The target was an RNA polymerase sigma factor (Sigma-70 family) from Nocardia.

Target sequence: MSTEPLDEWLGAAWSEVPERLRPAVVDHIFGVDLVTMSSYAAIKARYVLDRLDPDRRGDFEDVAQDTMVELTATLPTERIRHWKALVIKRLQWQVLQDRRSRTAEKRHPGRRVDYESAVLVLEDHRSGDVEERLADRTVLLNALASITHAETAAVLRATFVIAEDGSYTDVLTTGEVAQDLRFSQQKVKRLRAAGAKLLRAAVRAQLDERDNEETP

Starting binder: MSRRRDDEDFTDEEMDKLFEKLEILLEVMGDVELTNEEFNLFADKFFDDNATDEEIRQASIEFKNRVLSSR

Structure prediction before any mutation:
Amino acid sequence: MSTEPLDEWLGAAWSEVPERLRPAVVDHIFGVDLVTMSSYAAIKARYVLDRLDPDRRGDFEDVAQDTMVELTATLPTERIRHWKALVIKRLQWQVLQDRRSRTAEKRHPGRRVDYESAVLVLEDHRSGDVEERLADRTVLLNALASITHAETAAVLRATFVIAEDGSYTDVLTTGEVAQDLRFSQQKVKRLRAAGAKLLRAAVRAQLDERDNEETP
Amino acid sequence: MSRRRDDEDFTDEEMDKLFEKLEILLEVMGDVELTNEEFNLFADKFFDDNATDEEIRQASIEFKNRVLSSR
């Protein structure tokens, strides 16, 4: 395999990599395939949680999945010499980041609940397949586009950070969105609450149309 | 049974050594929060299994300064 042409993908966003090249690019950059890395991450997540956040020991699959999403969202700038070490260090960081976020959430307890509905609907249909993640991203973006109230749509679009390949969705805080949009936190909270109901319904409608489960 | 480091899994003792290096980064960063993207950019340094604790500390300081100057 030529290394020079594939080196052009170092540091690239995952969405920029043509789909047919992705397995070769991953092998070139990481020296391993995604399935093997994901399996390793799941195995090691138990150990990492046991050491750093044992109350979350049962969450090891979620932690491993989050780690894999973050490892690939923006590809490394250099080829990886020790992919197992990379996975372990990213798992450690993920667990510590989640722990710090949980501490911050004590001060704002309703933050995740207010807009989880749309994410939960997407998670019910999520798979590890890249093609299905891209379809889920499209569902979310189409659902957001269906919301016609401009300020509500802006708040929801600012809330979700969606990888181009659909590998992850992040959810920003009310404070982060308020800062980005120059709204008060109370305005963002109100618009999120109203918008979450609309967004959940829109996501479900998109999935129902895709599944063709309705009337003959 | 393979003895090569690249082919072998990490032992519990080796995992604990990686935790020690992560602690150095956290000490240097203090109250500064890294985004996931920022951490991924730094993680290349943590991949060097030959890096000493002092090299990790210096890399962490340099990275912290880069993060703060871009804000």

All structures and binding outcomes described here were predicted by computation, and none was measured experimentally.

The first mutant combined Glu8→His and Asp9→Pro in the binder's N-terminal loop, and its predicted affinity was lower than that of the starting design. Glu8 had only grazed target Lys84, but Asp9 had lain against target Tyr40, hydrogen-bonded to it and formed a salt bridge with target Lys44. The mutant could not be placed reliably. Losing the Asp9 carboxylate was a plausible cause, although the mutations were not separated. The starting design remained the current lead.

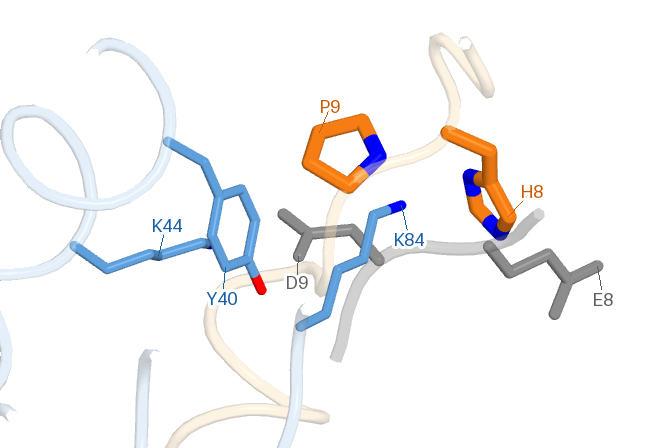
Glu8→His and Asp9→Pro near target Tyr40, Lys44 and Lys84, with old side chains in gray, new ones in orange and target residues in blue. The close-ups each come from a single predicted structure, whose polar contacts are dashed; the description keeps to bonds found in a majority of the models.

Lys21→Arg, in binder helix 1, left predicted affinity essentially unchanged. Neither side chain made a lasting contact with the target, so exchanging one positive group for another probably mattered little. The mutation was not kept.

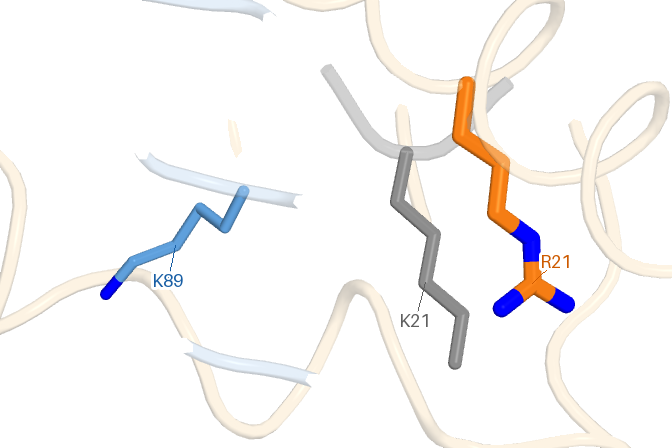
Lys21→Arg, shown with target Lys89.

Leu22→Ser, one residue further along, also made no appreciable difference to predicted binding. Leucine had rested against target Gln92, Trp93 and Leu96, whereas the small, polar serine hydrogen-bonded to Gln92. The new bond may have offset the lost packing, and the current lead stayed as it was.

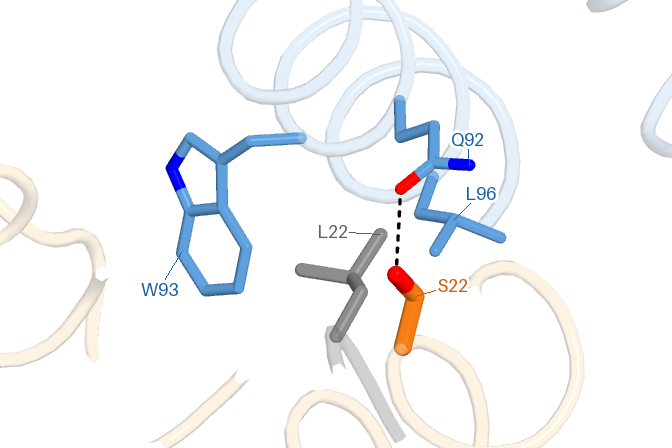
Leu22→Ser beside target Gln92, Trp93 and Leu96.

Leu34→Trp, in the loop after helix 1, and Asn40→Tyr, in helix 2, were together predicted to weaken binding. Leu34 had touched target Trp93, and Asn40 had hydrogen-bonded to the backbone of target Glu70. No dependable binding arrangement emerged for the mutant, so crowding by either larger ring remained a conjecture. Both mutations were dropped.

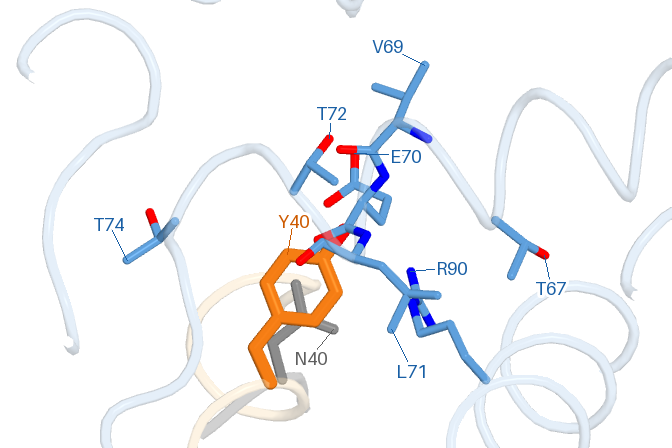
Asn40→Tyr laid onto the earlier pose, with target residues including Glu70, Thr74 and Arg90.

Phe10→Trp, in the N-terminal loop, brought neither a predicted gain nor a loss. Both rings lay against target Lys84, Ala85 and Ile88. The binder shifted, gaining a salt bridge from its Glu33 to target Arg90 while its Leu34 left target Trp93, among other exchanges that apparently balanced out. Phenylalanine was retained.

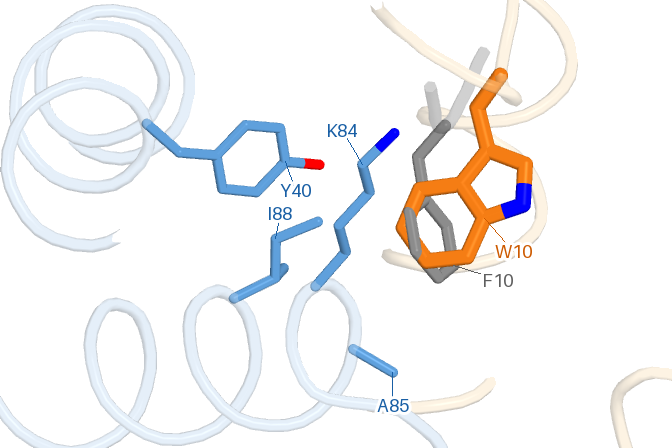
Phe10→Trp among target Tyr40, Lys84, Ala85 and Ile88.

Pairing Leu22→Phe with Phe47→Val, in the loop after helix 2, left the modelled interface about as good as before. Phe22 kept leucine's contact with target Gln92 but not those with Trp93 and Leu96. Phe47 had lacked a consistent partner, and valine merely brushed target Ala85 and Lys89. Neither mutation was adopted.

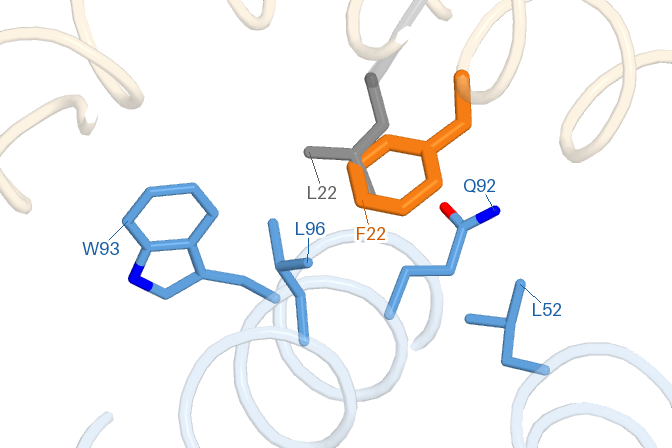
Leu22→Phe with target Leu52, Gln92, Trp93 and Leu96.

Two loop mutations, Asp6→Asn and Phe47→Asp, produced a large predicted gain. Asp6 had scarcely reached target His82, whereas Asn6 settled against it and hydrogen-bonded to the backbone of target Arg81. Asp47 replaced an unengaged ring with a salt bridge to target Lys89. The binder also moved, bringing its Glu20 against target Lys187 and into a salt bridge with Arg190, and its Glu23 against target Ser184. An acid plausibly suited the neighborhood of Lys89, but this mutant could not divide the credit between the mutations. Both were carried forward in the new current lead.

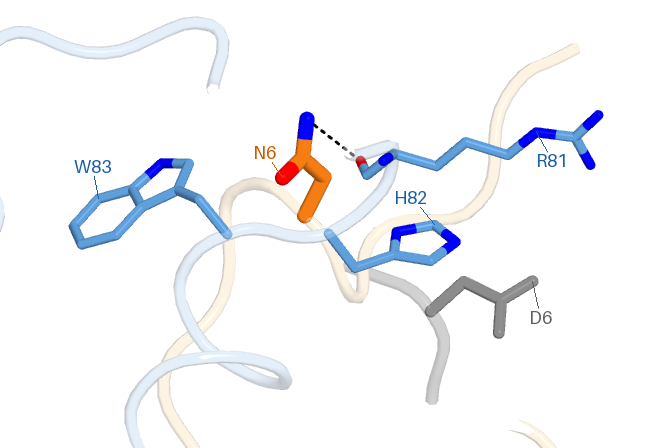
Asp6→Asn near target Arg81, His82 and Trp83, with the old binder laid onto the new pose.

On this background, Leu22→Arg was predicted to destabilize the complex. Leucine now lay against target Lys89 and Gln92. Arginine kept both contacts but put a positive charge beside the lysine, and in the shifted pose binder Glu20 lost its hold on target Lys187 and Arg190. Since serine and phenylalanine had been tolerated earlier, charge repulsion seemed a likelier explanation than a strict need for leucine. The mutant was discarded.

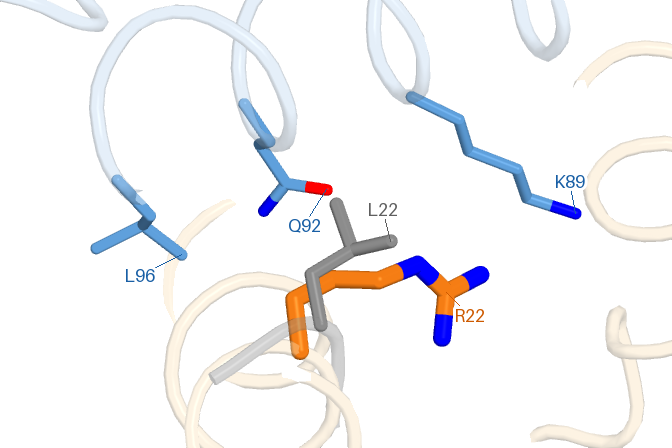
Leu22→Arg near target Lys89, Gln92 and Leu96, with the old binder laid onto the new pose.

With Phe19→Ala, in helix 1, predicted affinity was much higher. The ring had contacted target Tyr47, Val48, Arg51, Leu52, Gln92 and Gln186. Alanine kept only the packing against Leu52 and the hydrogen bond from its backbone to Gln92. The contacts alone did not explain the gain. Perhaps the ring had been wedged into too tight a space and a methyl group let the helix sit more comfortably, since a side chain can touch many neighbors without fitting well. This mutant became the current lead.

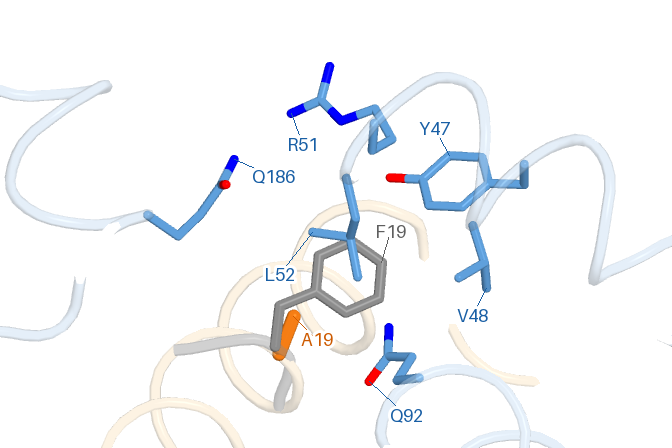
Phe19→Ala among target Tyr47, Val48, Arg51, Leu52, Gln92 and Gln186.

When Leu25→Met in helix 1 was combined with Phe39→Asp in helix 2, the modelled interface deteriorated. Methionine preserved leucine's contact with target Trp93. Phe39 had lain across target Lys89, Arg90 and Trp93; in a shifted pose, aspartate still touched Trp93, hydrogen-bonded to it and to target Gln97, and formed a salt bridge with target Lys189. Burying a carboxylate strips away its water, and these polar bonds may not have repaid that cost and the loss of the ring, though methionine could also have contributed. The pair was rejected.

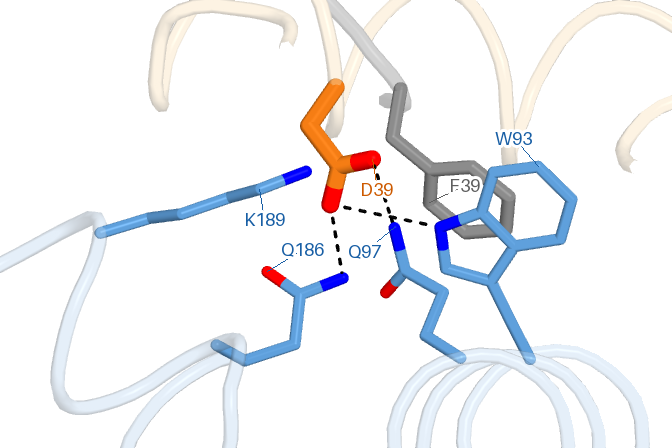
Phe39→Asp near target Trp93, Gln97, Gln186 and Lys189, with the old binder laid onto the new pose.

Phe10→Ile together with Ala43→Glu, in helix 2, had no clear effect on predicted affinity. Isoleucine kept the loop's contact with target Ala85 but not with Ile88. Glu43 lost the backbone hydrogen bond that alanine had made to target Lys89, and the salt bridge from binder Asp47 to that lysine also disappeared. Why these losses cost so little was unclear. The current lead was unchanged.

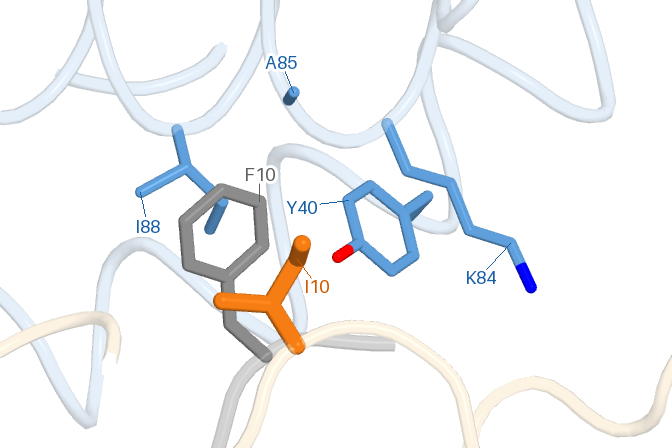
Phe10→Ile with target Tyr40, Lys84, Ala85 and Ile88.

Leu18→Val and Glu20→Tyr, both in helix 1, gave a predicted loss. Leu18 had nestled against target Ile88, Lys89 and Gln92, while the shorter valine only skimmed the latter two. Glu20 had touched target Gln186 and paired with Arg190, whereas tyrosine found no stable partner. The pose shifted as well. Either the thinner packing or the missing charge could have been responsible, and neither mutation was kept.

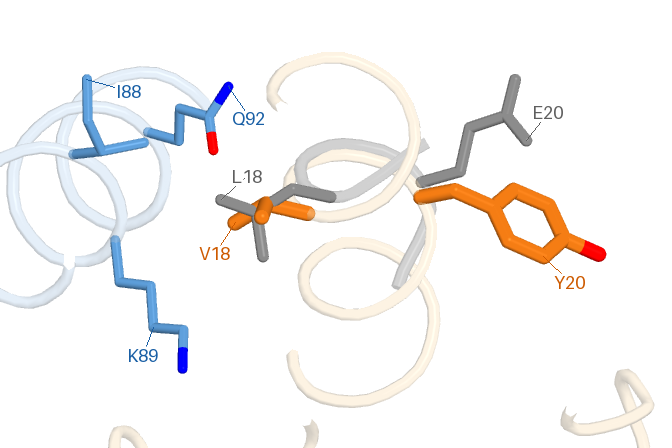
Leu18→Val and Glu20→Tyr with target Ile88, Lys89 and Gln92, the old binder laid onto the new pose.

Leu18→Met and Asn36→Ser, the latter in helix 2, were predicted to strengthen binding. The long, flexible methionine kept contact with target Ile88 and Lys89 and reached Ala85 in place of Gln92. Asn36 had hydrogen-bonded to target Arg90 and the backbone of target Glu70; serine sat against Glu70 and hydrogen-bonded to it, while binder Asn40 took up the backbone bond. Binder Leu22 and Ala43 also gained packing against target Lys89. A closer fit at either site might have explained the result, and both mutations entered the current lead.

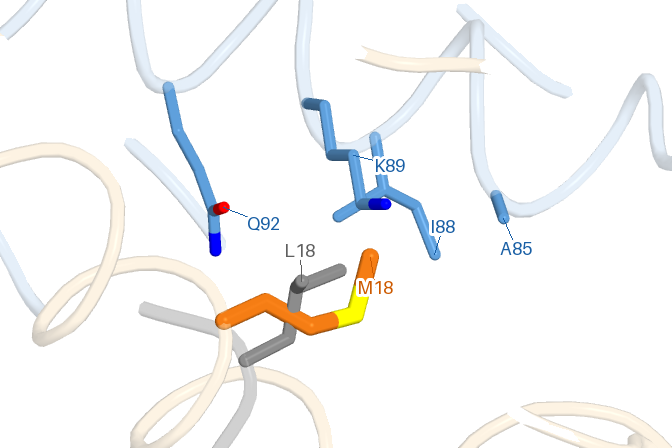
Leu18→Met beside target Ala85, Ile88, Lys89 and Gln92.

After Ser36→Glu, predicted affinity was lower. Glutamate gained a salt bridge to target Arg90, but gave up serine's hydrogen bond to target Glu70 and placed a negative charge beside that acid. Along helix 2, binder Asn40, Ala43 and Asp44 also lost contacts. Repulsion and added bulk probably outweighed the new ion pair, and serine stayed.

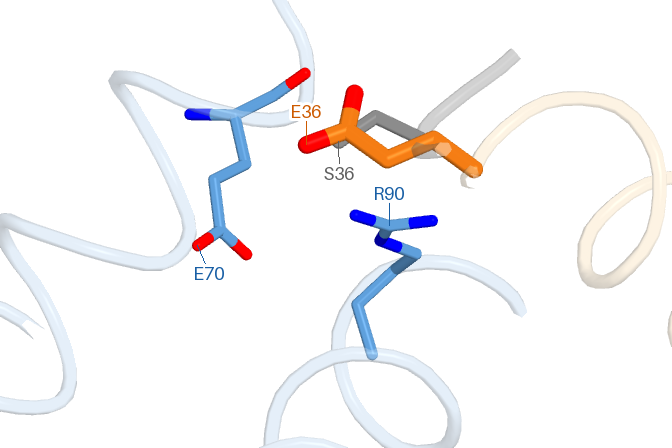
Ser36→Glu with target Glu70 and Arg90.

The combination of Glu20→Phe and Leu34→Phe was predicted to weaken binding severely. Glu20 had lain against target Gln186 and Lys187, hydrogen-bonded to the Lys187 backbone and formed a salt bridge with target Arg190. Phenylalanine kept none of this, whereas in the loop Phe34 still met target Trp93 as leucine had. The contacts pointed to position 20, in agreement with the earlier tyrosine mutant, but a larger residue at 34 had also featured in a predicted loss. The current lead stood.

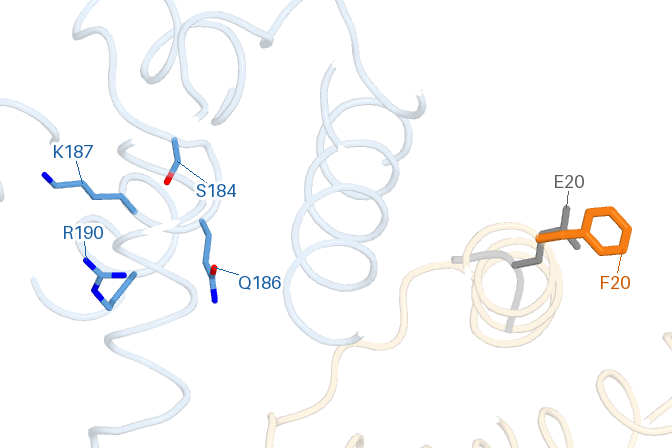
Glu20→Phe near target Ser184, Gln186, Lys187 and Arg190.

Asn6→Asp with Ala59→Leu, in helix 3, was neutral for predicted binding. Asn6 no longer held a steady contact in the current lead, and the restored aspartate made a backbone hydrogen bond to target Lys84. Neither residue at position 59 engaged the target. The mutant was set aside.

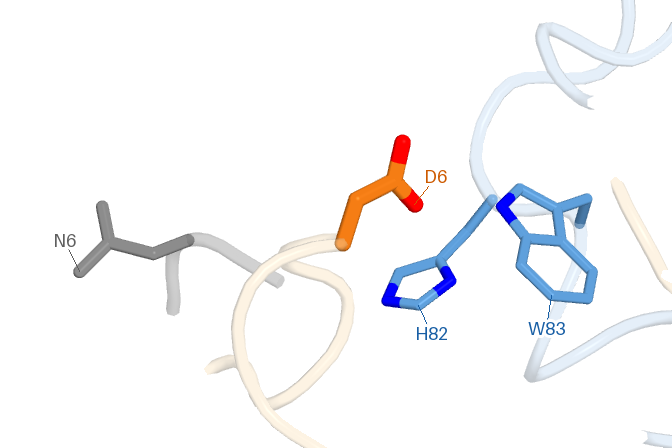
Asn6→Asp near target His82 and Trp83, with the old binder laid onto the new pose.

Arg3→Lys with Asn6→Asp, both in the N-terminal loop, likewise left predicted affinity about where it was, and neither was kept. Neither position contacted the target consistently, before or after. The two reversions suggested that Asn6 was dispensable by this stage, whatever it had contributed when it arrived with Asp47.

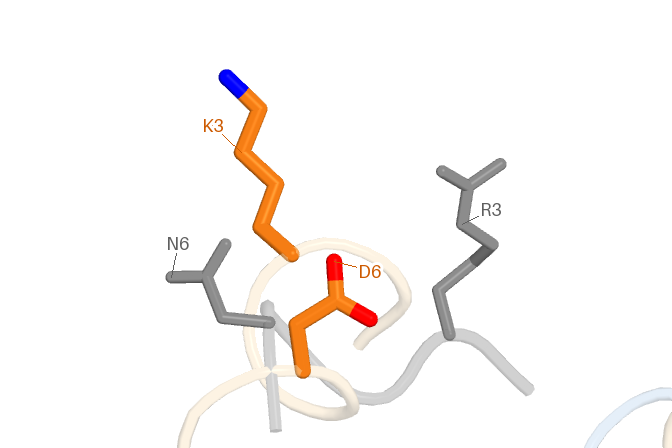
Arg3→Lys and Asn6→Asp, with no target residue close enough to be drawn.

The best design overall carried Asp6→Asn, Leu18→Met, Phe19→Ala, Asn36→Ser and Phe47→Asp. Its predicted affinity was far higher than that of the starting binder, and its interface was modelled with confidence.

Final binder: MSRRRNDEDFTDEEMDKMAEKLEILLEVMGDVELTSEEFNLFADKFDDDNATDEEIRQASIEFKNRVLSSR

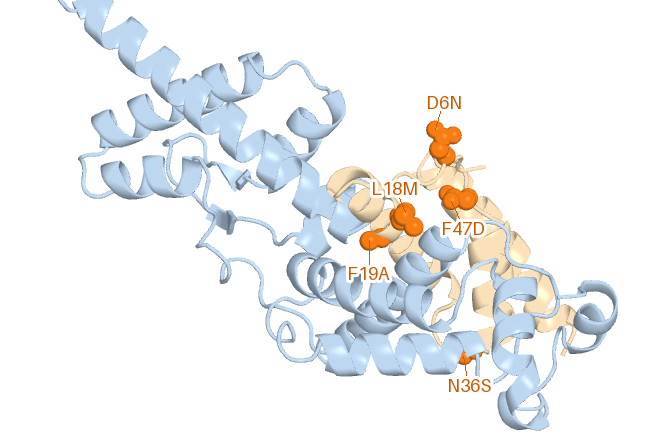
The whole final complex, with the target in pale blue, the binder in pale orange and the side chains that differ from the start as orange spheres.

Taken together, the predictions favored a hydrophobic binder face along the target stretch from Lys84 to Leu96. Binder Phe10, Met15 and Met18 gathered around target Ile88, and binder Leu22, Leu25, Leu26, Leu34 and Phe39 around target Trp93. Positions 10 and 22 accepted several uncharged side chains. The clearest single preference was at position 19, where a small alanine was strongly favored over phenylalanine.

Around that face, the favored design set binder acids against target bases: Asp9 with Lys44, Asp16 with Arg51, Glu20 with Arg190, Glu23 with Arg99 and Asp47 with Lys89, although one mutant lost that last pair without a predicted penalty. Beside target Glu70, it placed a small, neutral hydrogen-bonding residue at position 36.

The predictions argued against like charges in close quarters, namely arginine at binder position 22 and glutamate at 36. On the less certain evidence of paired mutations, they also favored keeping the acids at 9 and 20, a long nonpolar side chain at 18 and the ring at 39, and avoiding bulky aromatics at 34 and 40.